Biochemist: The site on this nucleotidyltransferase-like protein from Nocardiaceae is mostly helical, with hydrophobic side chains lying among amides and charged groups. How does a nanobody cover the greasy parts without stripping water from polar groups and leaving them unpaired?

The target is: MIPAFDDATGYIPPGRYSCTLQEVQDRLVLADEFTTSYTRNPLFAGLLTYVAHWQDTSDKLQSPSPLLRSFWIAGSFASSKVDPGDIDITPVIDGKLADEAHGKPGSKMIRKLTQHRDGIKQRYGLEVFPLRWYPVVQPHRADASLDGDQQAYLSDRGRLDDWWERCRIDGSDLPSIEGCDSRRGYLEVRL

The starting nanobody is: EVQLVESGGGLVQPGGSLTLSCAASGFTVSDYVMAWYRQAPGKKRELVAYIVGKSLRLYMDSVKGRFTISRDNAKNSVYLQMNSLRAEDTAVYYCAKVLLGILEGSGDNAYYWGQGTLVTVSS

The predicted pose of the binder on its target:
């Protein structure tokens, strides 16, 4: 469920909030406060196309489950800003399935959906910061039983969680120590 | 040439049902995000429903539980089943293909549109 925007800041409260694509459409695209937006409808259509291309890729690769597990939406699209310029997104990708797909027909699409940032932004309106998911049975244990992929997953998850809760301070585009505080939340879209 | 042809509109009493059809040619509907939009007189064209991939269907709030979007890949067609129709559902309904990689078109929006089919809900 998507929380209300704070009237003073325009942001949702700090945290990660689980929702559906239907809730994103209802609250962030079709809500009355966005009826004058020039960007939210085309950005949402781009997001839907991106999801469809992940589904097509999973099908072409005959993946036993979806390559795209979920995705996070952050930034100004998840705020009261009327005309965000893009959607900041973290696709959460099944890392083992992506590894197993390497070299198979259609596997190039995984790279096209995660690594060519300028092309993704131009084609879909998305700013993509991907997270490769690897299962960790006991994530609270910081012992040497984790392999390199599992360690990277936990590190990247923490890094992106921290980054998505930040916002600019006093109109500056430059990172700052004052900008390190958690000041807004972001969304986890279940598929 | 991309072509979308809507049909199935007409006059229906409140509480009634209609099925709209969208026959597509020049592309394969299952490869794209397809949508239904509607436009009532004097109002902006508004989204009704999206069909995305194999199982994802999205609806505007006012039609949830009453309308169902579906696709028949063998007939290359998209449908909108409309039940429990209300006077406010009166509009021209348009089938749309979402354009890949284009958020603003030269002289057009980011969609291909059909010519529309009129639905009138009146007692």
């Amino acid at each position: 469920m998507i929380p209300a925007f704070d009237d003073a800041t325009g942001y949702i409260p700090p945290g990660r909030y689980s929702c559906t694509l239907q809730e994103v459409q209802d609250r962030l695209v079709l809500a009355d406060e966005f009826t004058t937006s020039y960007t939210r409808n085309p950005l949402f259509a781009g997001l839907l196309t991106y999801v469809a291309h992940w589904q097509d890729t999973s099908d072409k690769l005959q993946s036993p489950s979806p390559l795209l597990r979920s995705f996070w939406i952050a930034g100004s699209f998840a705020s009261s800003k009327v005309d965000p310029g893009d959607i900041d997104i973290t696709p959460v990708i099944d890392g083992k399935l992506a590894d197993e797909a390497h070299g198979k027909p259609g596997s190039k699409m995984i790279r096209k959906l995660t690594q060519h940032r300028d092309g993704i932004k131009q084609r879909y309106g998305l700013e993509v910061f991907p997270l490769r998911w690897y299962p960790v049975v006991q994530p609270h244990r910081a012992d040497a039983s984790l392999d390199g992929d599992q360690q990277a997953y936990l590190s990247d998850r923490g890094r992106l969680d921290d980054w998505w809760e930040r916002c600019r301070i006093d109109g500056s585009d430059l990172p700052s120590i004052e900008g390190c505080d958690s000041r807004r939340g972001y969304l986890e879209v279940r598929l | 040439e991309v072509q979308l042809v809507e049909s199935g509109g007409g006059l229906v009493q409140p509480g009634g049902s209609l099925t709209l059809s969208c026959a597509a040619s020049g592309f394969t509907v299952s490869d794209y995000v397809m949508a239904w939009y509607r436009q009532a007189p004097g109002k902006k064209r508004e989204l009704v429903a999206y069909i995305v991939g194999k199982s994802l269907r999205l609806y505007m709030d006012s039609v949830k539980g009453r309308f169902t979007i579906s696709r028949d890949n063998a007939k290359n067609s998209v449908y909108l089943q409309m039940n429990s129709l209300r006077a406010e559902d009166t509009a021209v309904y348009y089938c749309a293909k979402v354009l890949l990689g284009i958020l603003e078109g030269s002289g057009d929006n980011a969609y291909y549109w059909g010519q529309g089919t009129l639905v009138t809900v009146s007692s």

Structural biologist: We can compare mutants one by one with the working design, the best so far. All structures and binding effects here are computed, and none is measured. Numbering runs sequentially along each chain, without an antibody scheme.

Biochemist: What does S55R do in the binder's CDR2?

Structural biologist: Predicted affinity increases greatly, and this becomes the working design. S55 has no stable contact, whereas arginine lies against target Q55 and forms a salt bridge with target D59. Its reach and charge probably explain the gain. Binder L56 also shifts from target L21 to V51 and A52.

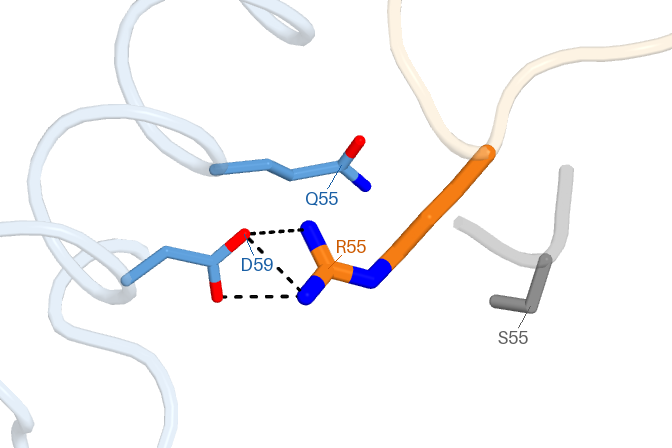
S55R with target Q55 and D59, showing the old side chain in gray, the new in orange and target residues in blue. Throughout, dashed lines are the polar contacts of just the one model drawn; the discussion ignores those that don't recur across predictions.

Biochemist: And G53I, in the same loop?

Structural biologist: The predicted effect is strongly negative. Binder G53 only grazes target A52, and the mutant cannot be placed reliably. A branched side chain may crowd the helix or distort the loop, but that is inference.

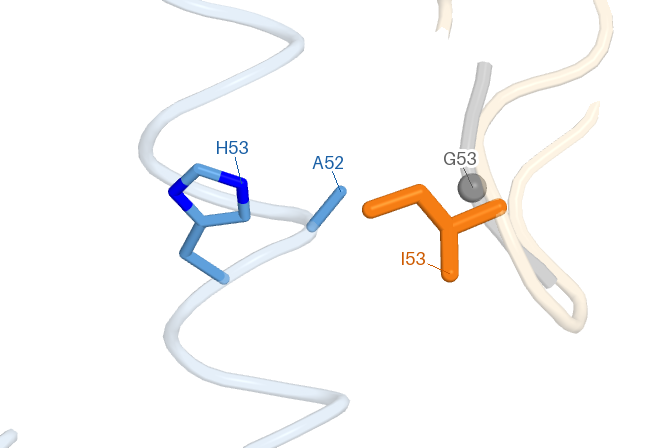
G53I with target A52 and H53.

Biochemist: What about V33T/S106A, in CDR1 and CDR3?

Structural biologist: The modelled interaction gets weaker. Threonine keeps valine's contact with target A45 and adds hydrogen bonds to that residue's backbone and to target T49. Binder position 106 skims target Y38 either way. The new bonds may not repay the cost of dehydrating a hydroxyl, though neither replacement is isolated.

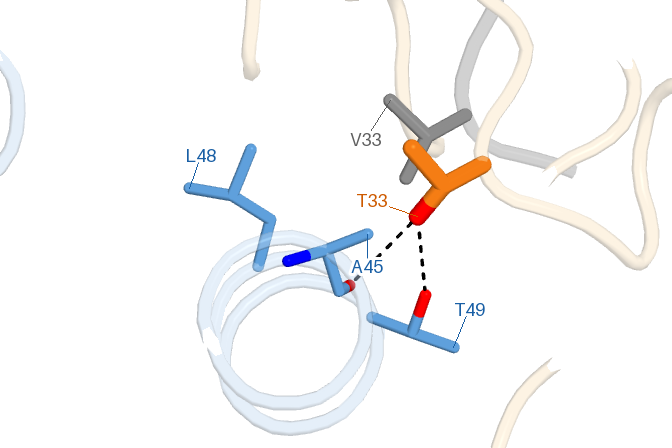
V33T with target A45, L48 and T49.

Biochemist: How does G53V/G101M fare?

Structural biologist: Predicted affinity falls sharply. In the working design, G53 lies near target A52, and G101 in CDR3 shares a backbone hydrogen bond with target P42. The mutant has no trustworthy pose to compare. The result echoes G53I, but methionine could contribute too.

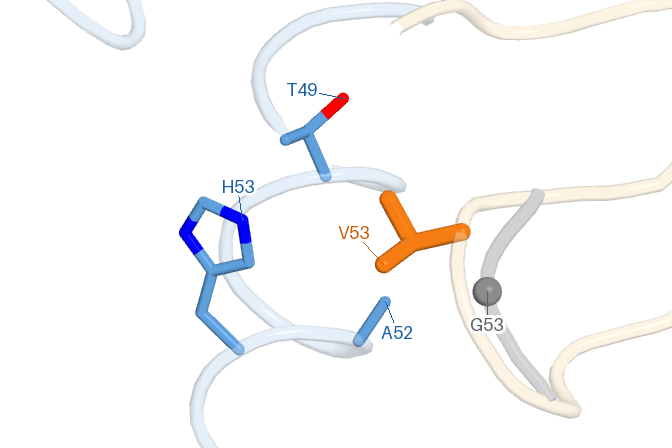
G53V with target T49, A52 and H53.

Biochemist: And L58I/G101F?

Structural biologist: This has a large negative predicted effect. L58 in CDR2 rests against target Q22, Q25, F44 and L48, and isoleucine trades Q22 for L21. Binder F101 loses the backbone bond and merely brushes target P42 and L43. Either the altered packing or the lost bond could be responsible.

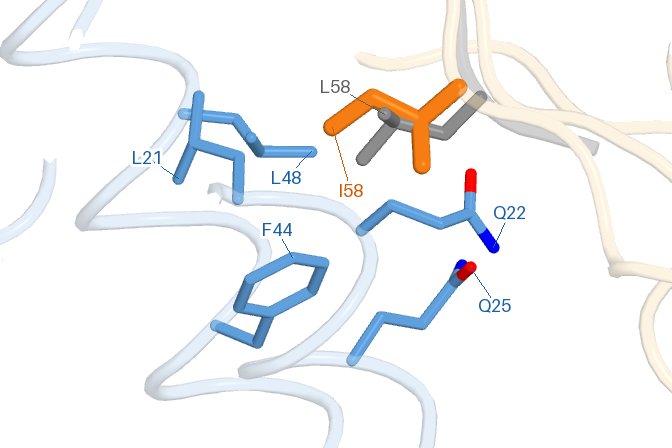
L58I with target L21, Q22, Q25, F44 and L48.

Biochemist: What happens with K54L in CDR2?

Structural biologist: Predicted affinity decreases, so K54 stays. Leucine gains contact with target D56, including a hydrogen bond through its own backbone, but gives up lysine's salt bridge to target D59. This acidic stretch seems to suit a positive charge better than a hydrocarbon.

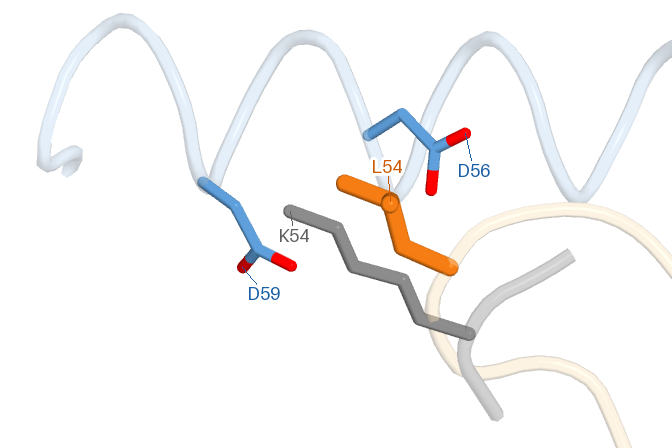
K54L with target D56 and D59.

Biochemist: What about V52G/G107M?

Structural biologist: The modelled interaction becomes much weaker. V52 in CDR2 sits against target L48, while glycine makes only glancing contact with target A52 and Q55. Binder L56 also loses target V51. In CDR3, M107 reaches target N41, where glycine only skimmed Y38. Lost hydrophobic packing is a plausible cause, although the replacements are not separated.

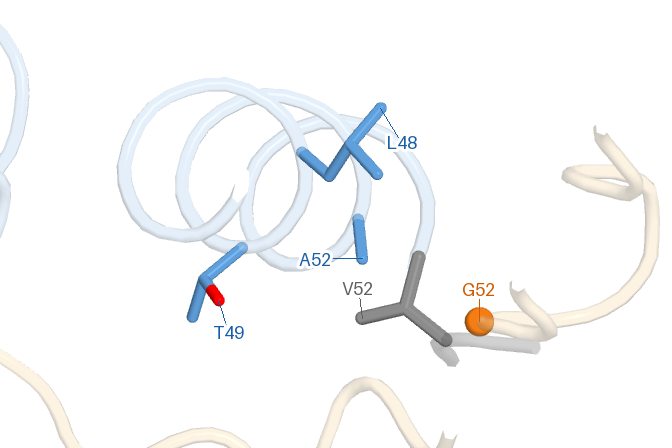
V52G with target L48, T49 and A52.

Biochemist: And L56I/L103H?

Structural biologist: The predicted effect is positive, and both join S55R in the working design. I56 touches the same target residues as leucine: L48, V51 and A52. In CDR3, H103 loses leucine's contact with target Q122 and finds no lasting partner. Isoleucine may fit more snugly, but the contacts neither explain the gain nor show which replacement supplies it.

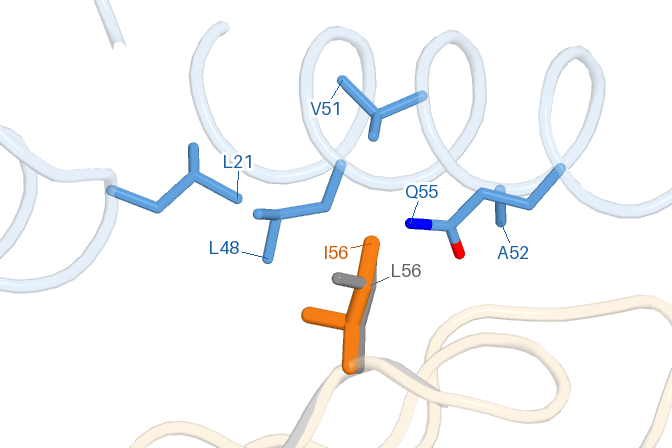
L56I with target L21, L48, V51, A52 and Q55.

Biochemist: What does G101N do alone?

Structural biologist: Predicted affinity is essentially unchanged, and G101 is kept. In this working design glycine only grazes target P42, and asparagine has no persistent contact. Glycine therefore seems dispensable here, which cautions against blaming the earlier paired losses simply on its removal.

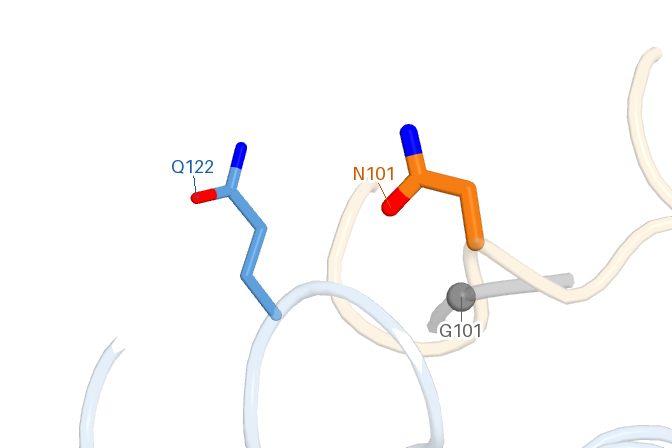
G101N with target Q122.

Biochemist: How about Y50S/Y59Q, at either end of CDR2?

Structural biologist: There is a large decrease in predicted affinity. Binder Y50 covers target F44 and L48 and hydrogen-bonds to N41, whereas serine scarcely reaches L48. The backbone bonds from binder Y59 to target Q22 and Q25 also vanish, while framework K44 gains contact with target T35. Since glutamine has the same backbone groups, the binder may have shifted after losing the rings.

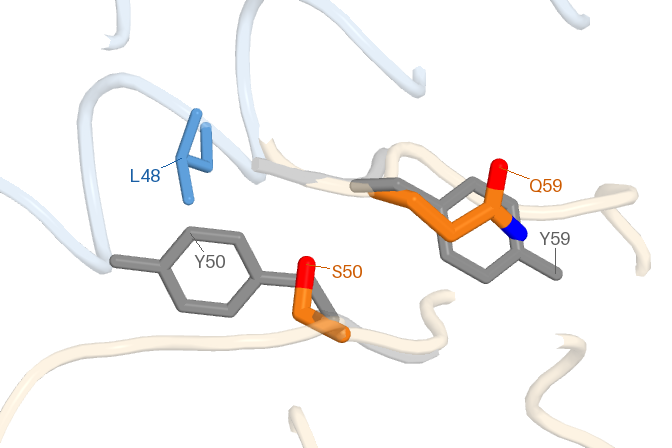
Y50S/Y59Q with target L48, the old binder laid onto the new pose.

Biochemist: And I56T?

Structural biologist: The modelled interaction weakens greatly. Isoleucine's packing against target L48, V51 and A52 gives way to faint contact with L48 and Q55. Threonine is similarly branched, but shorter and polar, so this patch appears to need enough nonpolar surface to cover it.

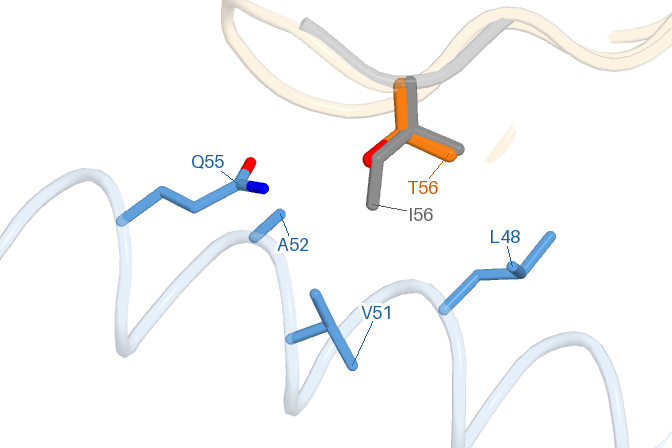
I56T with target L48, V51, A52 and Q55.

Biochemist: What comes of R55N/V98I?

Structural biologist: The predicted effect is negative. Asparagine loses the salt bridge to target D59 and hardly reaches target Q55, while position 98 in CDR3 contacts target A45 with either side chain. The lost arginine is the likelier cause, given the S55R result, though V98I may matter too.

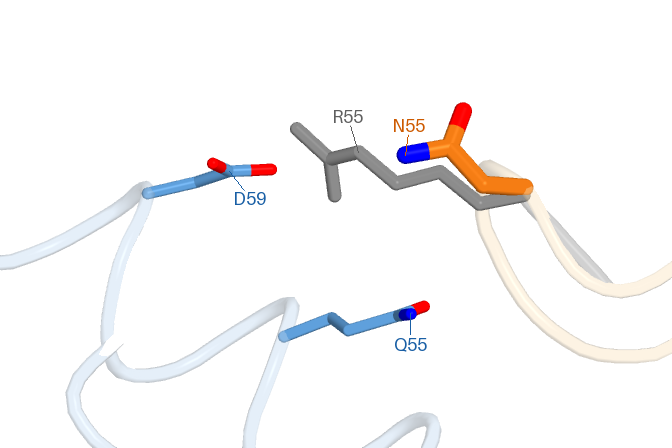
R55N with target Q55 and D59.

Biochemist: And G107A/A110M, both in CDR3?

Structural biologist: Predicted affinity holds about level, and neither is carried forward. Position 107 still just skims target Y38. M110 meets target P42, where alanine had no regular partner, but binder L58 loses target Q25. These changes may offset each other, or each may matter little.

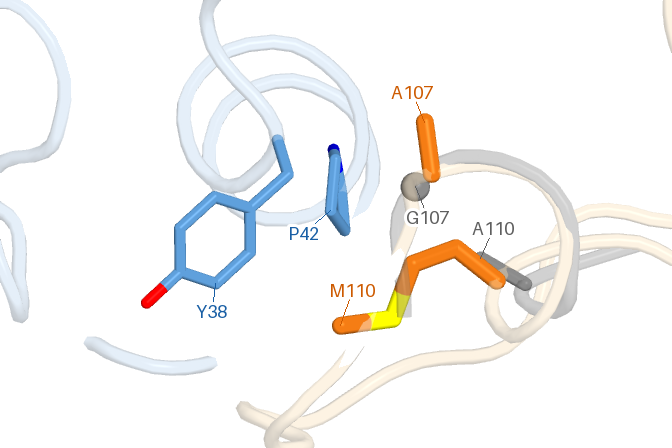
G107A/A110M with target Y38 and P42.

Biochemist: How does I56T/Y59F compare?

Structural biologist: The modelled interaction is far weaker than in the working design. Binder T56 hydrogen-bonds to target Q55 but gives up the packing against L48, V51 and A52, and binder R55 no longer lies against Q55. Binder F59 keeps the backbone bond to target Q22 and loses the one to Q25. I56T alone is already very costly, so it could account for this result, and the effect of Y59F remains unclear.

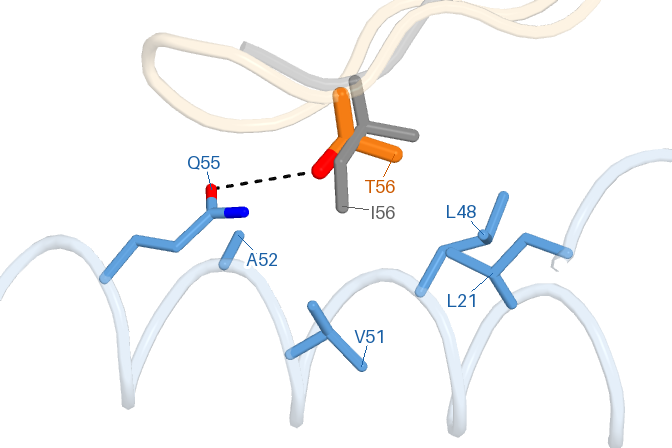
I56T with target L21, L48, V51, A52 and Q55.

Biochemist: What about I56W/S106M?

Structural biologist: Predicted affinity drops steeply. Beforehand, binder I56 fits against target L48, V51 and A52, and binder S106 has no settled contact. Afterwards, the pose is too uncertain to interpret. Tryptophan may be too bulky for that patch, but I cannot exclude an effect of methionine.

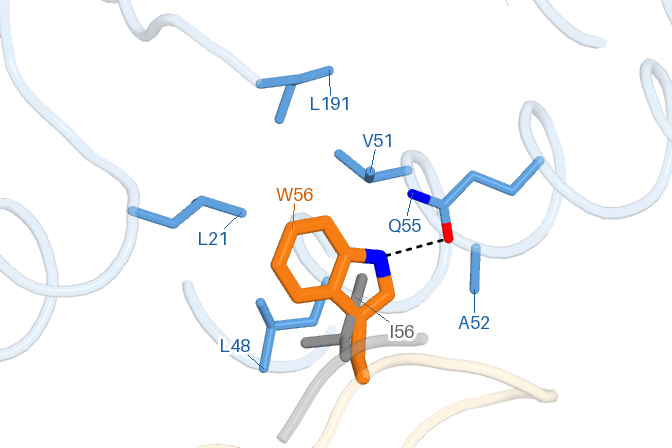
I56W with target L21, L48, V51, A52, Q55 and L191.

Biochemist: And L100V/E104R, in CDR3?

Structural biologist: The predicted effect is strongly positive, and both enter the working design. Binder L100 rests against target A45 and T49, and valine keeps only A45. Position 104 has no lasting contact as either glutamate or arginine. Target N41 gains contact with binder N109 and loses its hydrogen bond to binder Y50. The smaller side chain may let the loop settle differently, or the charge reversal may act at a distance, but the contacts do not explain so large a gain or assign it to either replacement.

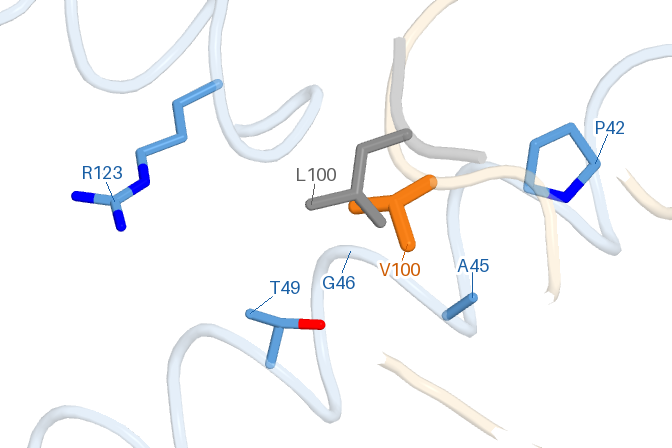
L100V with target P42, A45, G46, T49 and R123.

Biochemist: Which mutant ranks best overall?

Structural biologist: The one carrying S55R/L56I/L100V/L103H/E104R. Its predicted affinity is far above that of the start, and its interface is modelled with confidence.

Its sequence is: EVQLVESGGGLVQPGGSLTLSCAASGFTVSDYVMAWYRQAPGKKRELVAYIVGKRIRLYMDSVKGRFTISRDNAKNSVYLQMNSLRAEDTAVYYCAKVLVGIHRGSGDNAYYWGQGTLVTVSS

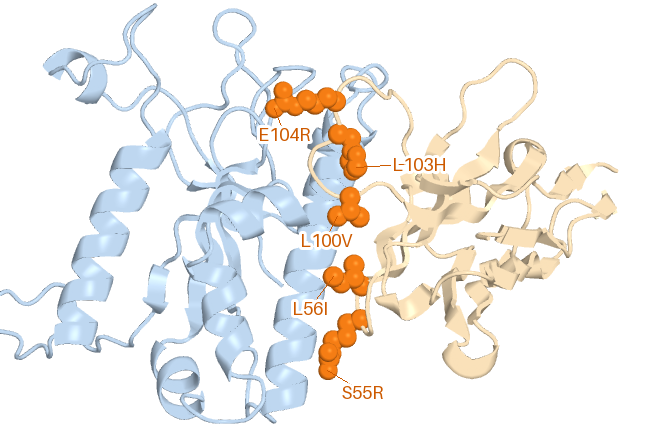
The whole final complex, with the target in pale blue, the binder in pale orange and the side chains that differ from the start as orange spheres.

Biochemist: So what does this target want from a binder?

Structural biologist: The predictions favor a closely fitted hydrophobic core in CDR2, with positive charge at its edge. Binder Y50, V52, I56 and L58 all meet target L48 and between them also cover target L21, F44, V51 and A52. That suggests an aromatic ring at 50 and medium aliphatic side chains at the other three, with the clearest evidence at 56. Binder K54 and R55 supply long, basic side chains for target D59, glycine is preferred at 53, and the backbone of binder Y59 pairs with target Q22 and Q25.

Outside CDR2, the best design sets compact valines at binder 33 and 100 against target A45, and CDR3 also reaches target N41, P42, K121 and G125. Parts of that loop tolerate change, as G101N and G107A/A110M show.

The predictions argue against branched side chains at binder 53, threonine at 56 and losing the charge at 54 or 55. Shrinking 50 or 52, making 33 polar and putting tryptophan at 56 also look unfavorable, though that evidence comes from paired replacements. An added hydrogen bond is not enough in itself, since several mutants gain one and still lose predicted affinity.